Student: The target is mitochondrial monothiol glutaredoxin-5 from Saccharomyces cerevisiae.

Target sequence: LSTEIRKAIEDAIESAPVVLFMKGTPEFPKCGFSRATIGLLGNQGVDPAKFAAYNVLEDPELREGIKEFSEWPTIPQLYVNKEFIGGCDVITSMARSGELADLLEEAQALVPEEEEETKDR

Starting minibinder: QPLTEWERREAIEELDDRIDELAERGAPIEEIKAVLKEMVALILEGGLNQPLVYDGIFKDDPEAREIMERARRALQ

Tutor: Every structure and outcome here is computed rather than measured in an experiment.

Student: What does Glu13Leu/Asn49Lys do to the binder in the first round?

Tutor: It is predicted to weaken binding. Binder Glu13, on the first helix, forms salt bridges with target Lys23, Arg63 and Lys67, while loop residue Asn49 hydrogen-bonds to target Ser93 and Arg96. Leucine cannot pair with those charges, and lysine may repel Arg96, but the variant cannot be placed reliably, so either could be responsible.

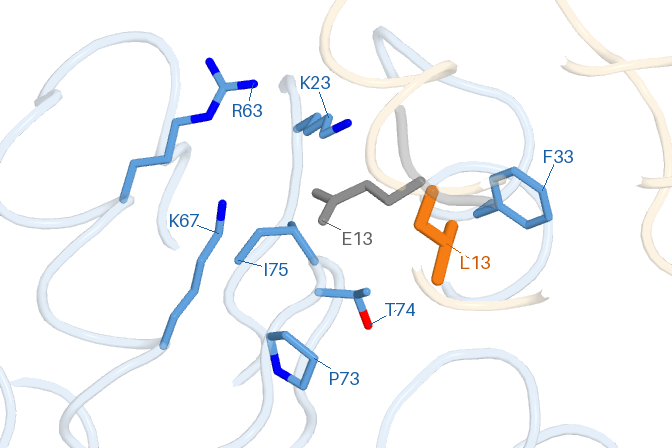
Glu13Leu, old side chain gray and new orange, with target Lys23, Arg63 and Lys67 in blue. The close-ups each come from a single predicted structure, whose polar contacts are dashed; the text goes by what most predictions agree on, which may be fewer bonds.

Student: And Asp55Glu?

Tutor: Predicted affinity is higher, making this the parent, the design that further edits build on. Binder Asp55 rests against target Arg35, whereas glutamate makes no lasting contact. Arg35 now pairs with binder Asp20, so the benefit may be indirect.

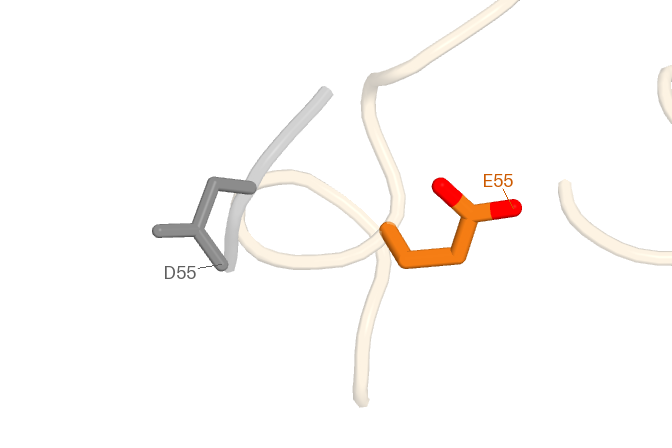
Asp55Glu, with the old binder laid onto the new pose.

Student: What about Trp6Tyr/Glu13Arg/Gln76Tyr?

Tutor: Predicted affinity is far lower. In the parent, Trp6 lies against target Glu71, Trp72 and Pro73, and Gln76 only grazes target Arg96. Replacing Glu13 with arginine puts a positive charge opposite a basic patch, a plausible cause, though three edits and an uncertain pose leave it unproven.

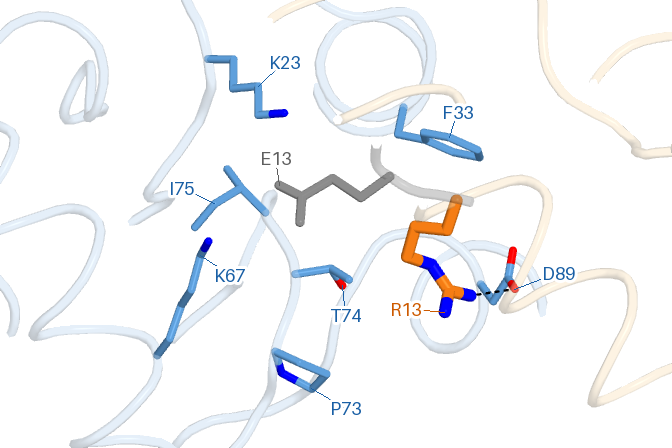
Glu13Arg with target Lys23, Lys67 and Thr74.

Student: Does Glu24Asp matter?

Tutor: Predicted binding is about the same, and the parent stays. The shorter acid loses the helix's salt bridge to target Lys30, suggesting that this pair contributes little.

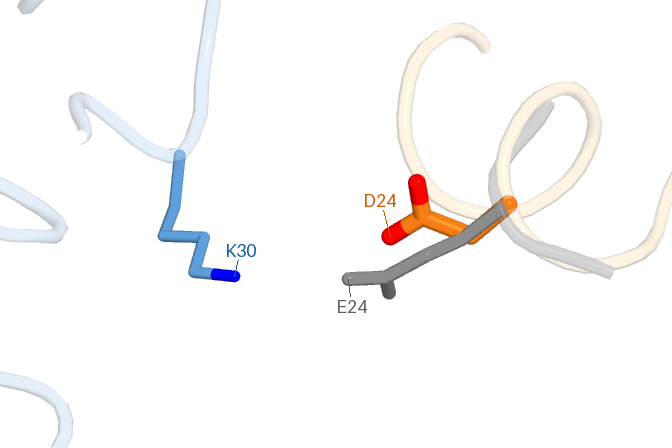
Glu24Asp with target Lys30.

Student: How does Asp17Glu fare?

Tutor: It is predicted to strengthen binding greatly and is kept. Either acid pairs with target Lys23 and Arg63, and the backbone of binder Glu13 gains a hydrogen bond to Lys23. Longer reach from the helix may improve the geometry, but the contacts hardly explain so large a gain.

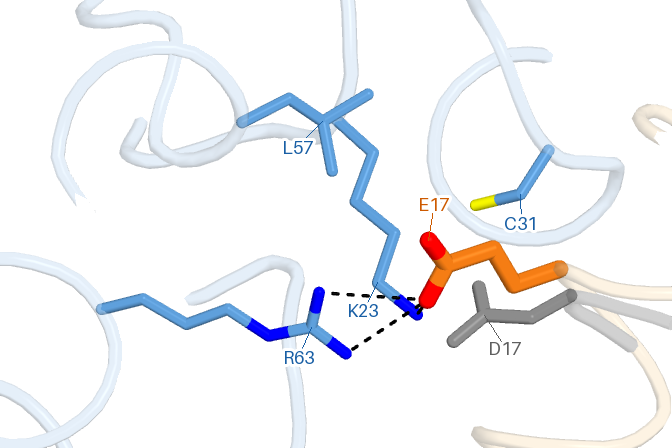
Asp17Glu with target Lys23 and Arg63.

Student: What does Trp6Tyr do alone?

Tutor: It leaves predicted affinity essentially unchanged and is not adopted. Tyrosine keeps target Pro73 but gives up Glu71 and Trp72. In this parent, a smaller aromatic ring near the start of the helix seems sufficient.

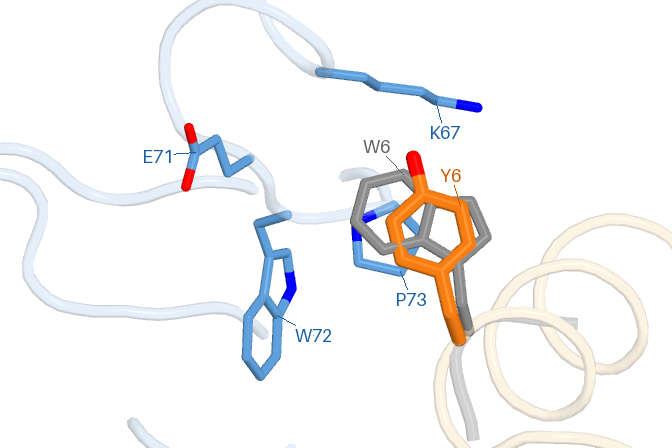
Trp6Tyr with target Glu71, Trp72 and Pro73.

Student: And Glu17Asp/Asp20Val?

Tutor: The pair is predicted to impair binding severely. Binder residue 17 keeps its salt bridges, but the earlier favorable edit is undone. Valine still touches target Lys30 and Cys31 but cannot pair with Arg35, which also loses its hydrogen bond to the backbone of binder Val53. Both edits may contribute.

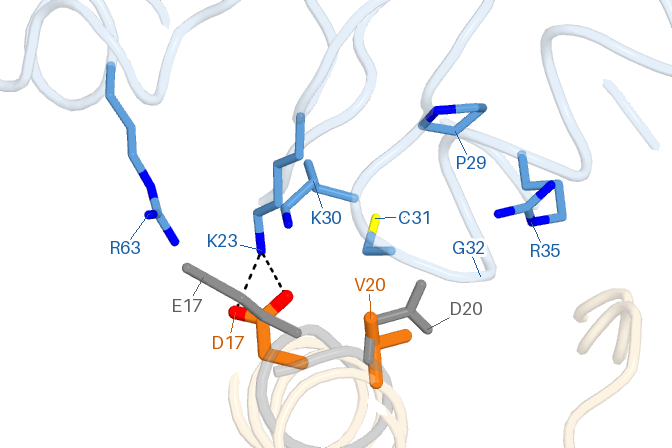
Glu17Asp/Asp20Val with target Lys23, Cys31, Arg35 and Arg63.

Student: What comes of Asn49Gln?

Tutor: There is no appreciable change in predicted binding, so asparagine stays. Glutamine keeps the loop's hydrogen bond to target Arg96 and loses the one to Ser93, which appears dispensable.

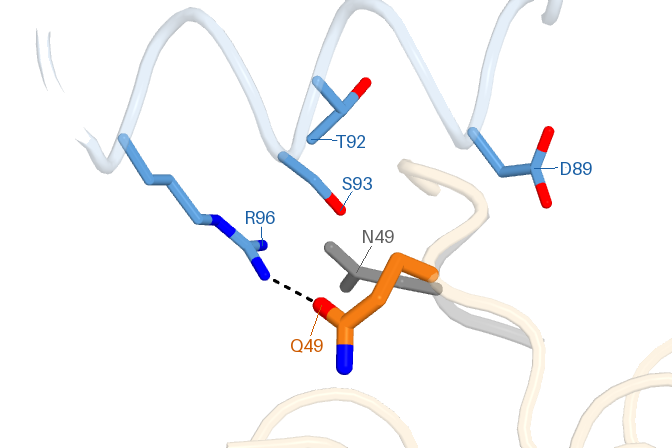
Asn49Gln with target Ser93 and Arg96.

Student: How about Asp20Tyr/Val53Phe/Tyr54Thr?

Tutor: Predicted affinity is lower. Binder Tyr20 adds contact with target Gly32, and Phe53 with target Gly32 and Phe33, but both positions lose their polar links to target Arg35. Binder Thr54 no longer reaches Gly32. The added packing apparently fails to offset these losses.

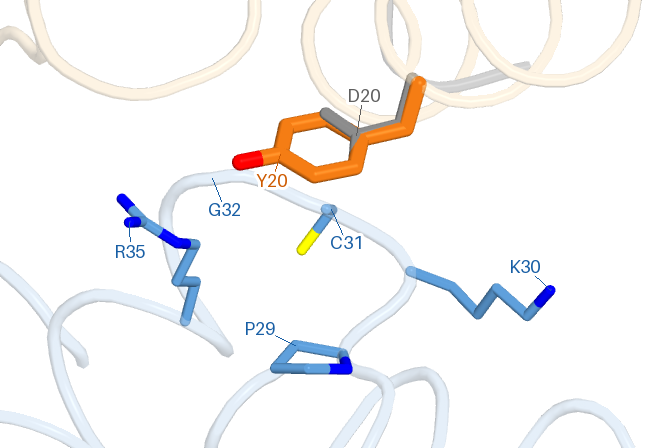
Asp20Tyr with target Lys30, Cys31, Gly32 and Arg35.

Student: What happens with Glu17Asp/Asp20Val/Gln50Val?

Tutor: Together they are predicted to improve binding, and all three enter the parent. The first two were strongly unfavorable on the same background, so Gln50Val makes the difference. Glutamine in this loop touches target Phe33 and Asp89, while valine touches only Phe33. A compact hydrophobic group may suit that ring better and let the loop resettle, as binder Pro51 trades target Ala36 for Asp89.

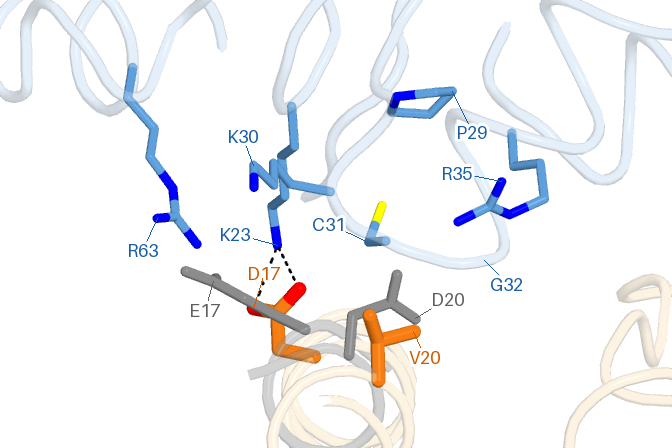
Glu17Asp/Asp20Val with target Lys23, Cys31, Arg35 and Arg63.

Student: And Val53Pro/Lys59Ala?

Tutor: Predicted affinity is higher, and both are carried forward. Proline keeps valine's contacts with target Gly32 and Ala36, adds Phe33, and may stiffen the loop. Elsewhere, binder Trp6 gains target Lys67. Binder residue 59 has no stable contact in either form, which makes proline the likelier contributor, although this round cannot separate them.

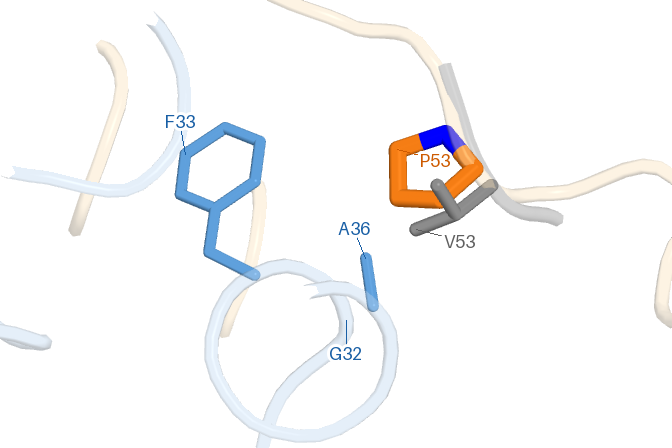
Val53Pro with target Gly32, Phe33 and Ala36.

Student: What does Trp6Arg/Val20Ala/Pro53Tyr do?

Tutor: It is predicted to weaken binding greatly. Arginine keeps target Pro73 and hydrogen-bonds to the Glu71 backbone, but loses Lys67 and Trp72. Alanine only brushes target Cys31, and tyrosine leaves the patch that proline covered. Packing thins at three sites, probably a shared cost.

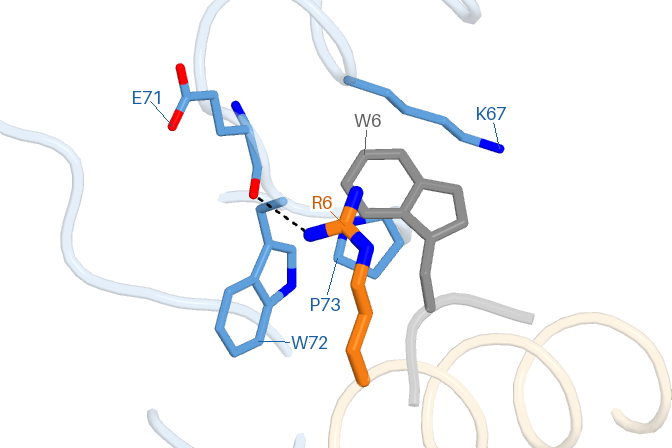
Trp6Arg with target Lys67, Glu71, Trp72 and Pro73.

Student: How does Ile12Leu/Val20Asp compare with the parent?

Tutor: Its predicted affinity is lower. Aspartate restores the salt bridge to target Arg35, but leucine scarcely reaches target Phe33, where isoleucine sat against the ring. Side-chain shape may matter at this helix position, though the binder also loses contacts with target Lys67 and neither edit is isolated.

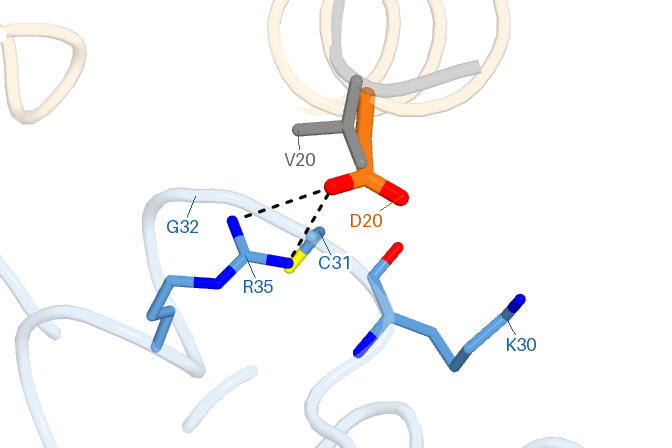
Val20Asp with target Lys30, Cys31 and Arg35.

Student: What about Trp6Leu/Arg9Ile/Pro51Leu?

Tutor: Binding is predicted to be much weaker. Binder Leu6 loses target Lys67 and Glu71, and isoleucine cannot reproduce the salt bridge from binder Arg9 to target Asp89. In the loop, Leu51 exchanges target Cys88 and Asp89 for Ala36 and Leu40. Greasy side chains seem a poor substitute for matched shape and charge.

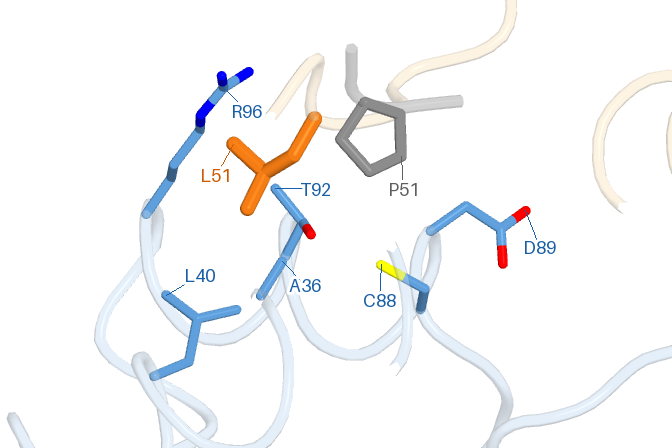
Pro51Leu with target Ala36, Leu40, Cys88, Asp89 and Thr92.

Student: And Val20Tyr?

Tutor: Predicted affinity is slightly lower. Tyrosine keeps target Cys31, adds Pro29 and Lys30, and hydrogen-bonds to the Pro29 backbone, yet binder Asp16 loses its contact with Cys31. The larger ring may disturb its neighbor enough to cancel what it adds.

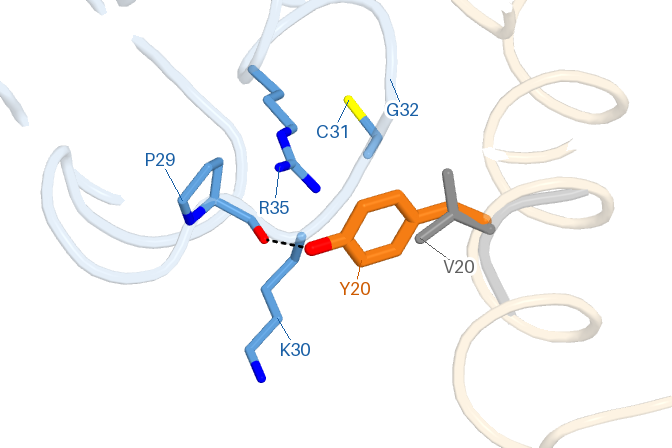
Val20Tyr with target Pro29, Lys30 and Cys31.

Student: What does Trp6Tyr do in the current parent?

Tutor: Here it is predicted to impair binding severely. Tyrosine again touches only target Pro73, but the tryptophan it replaces now covers Lys67 as well. Binder Glu10 also loses its salt bridge to Lys67, and binder Glu13 its hydrogen bond to the target Ile75 backbone. This parent seems more dependent on the large ring, so an edit that was neutral earlier need not stay neutral.

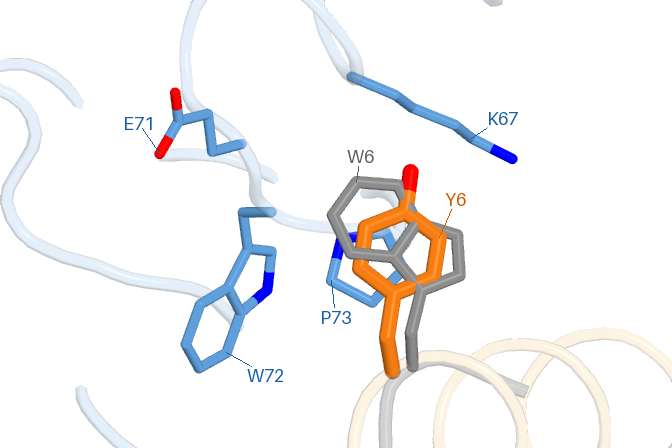
Trp6Tyr with target Lys67, Glu71, Trp72 and Pro73.

Student: How does Trp6Arg/Glu13Asp/Pro51Met turn out?

Tutor: Predicted affinity falls steeply. Arginine retains only target Pro73. Aspartate still pairs with target Lys23 but misses Arg63 and the Ile75 backbone, presumably because it is shorter. Methionine swaps target Asp89 for Ala36. The loss cannot be assigned to one edit.

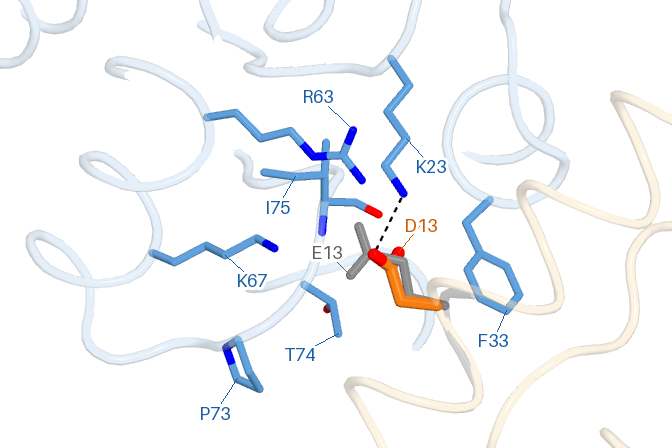
Glu13Asp with target Lys23, Arg63, Thr74 and Ile75.

Student: And Trp6Glu?

Tutor: It is predicted to weaken binding. Glutamate touches target Pro73 but loses Lys67, Glu71 and Trp72. As with the other replacements in this parent, the likely cost is the broad surface of tryptophan.

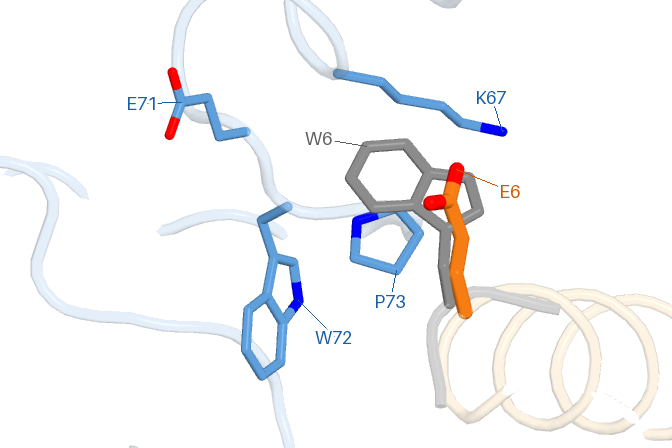
Trp6Glu with target Lys67, Glu71, Trp72 and Pro73.

Student: Which design comes out best overall?

Tutor: The one carrying Asp20Val/Gln50Val/Val53Pro/Asp55Glu/Lys59Ala, with residue 17 back at aspartate. Its predicted affinity is far higher than the starting design's, and its interface is modelled with confidence.

Final sequence: QPLTEWERREAIEELDDRIVELAERGAPIEEIKAVLKEMVALILEGGLNVPLPYEGIFADDPEAREIMERARRALQ

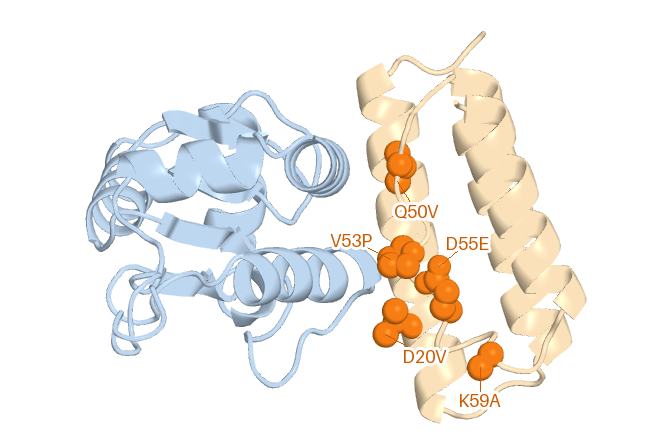
The final complex, target pale blue and binder pale orange, with side chains that differ from the start as orange spheres.

Student: So what does this target want from a binder?

Tutor: The predictions favor a helix that combines an aromatic anchor with matched charges. Binder Trp6 spans target Lys67, Glu71, Trp72 and Pro73, and binder Arg9 pairs with target Asp89. The binder's acids at 10, 13 and 17 meet the basic patch of target Lys23, Arg63 and Lys67. Glutamate is favored at 17 when compared alone, though it is untested with the final loop. Binder Ile12 touches target Phe33, and binder Asp16, never edited, hydrogen-bonds to the target backbone at Gly32 and Phe33.

In the binder's loop, they favor compact nonpolar residues: Val50 and Pro53 around target Phe33, and Pro51 against target Cys88, Asp89 and Thr92. They argue against replacing Trp6 in this design and, mildly, against tyrosine at 20. Combined edits also caution against shortening Glu13, removing the charge at 9 or 13, and putting bulky side chains at 51 or 53.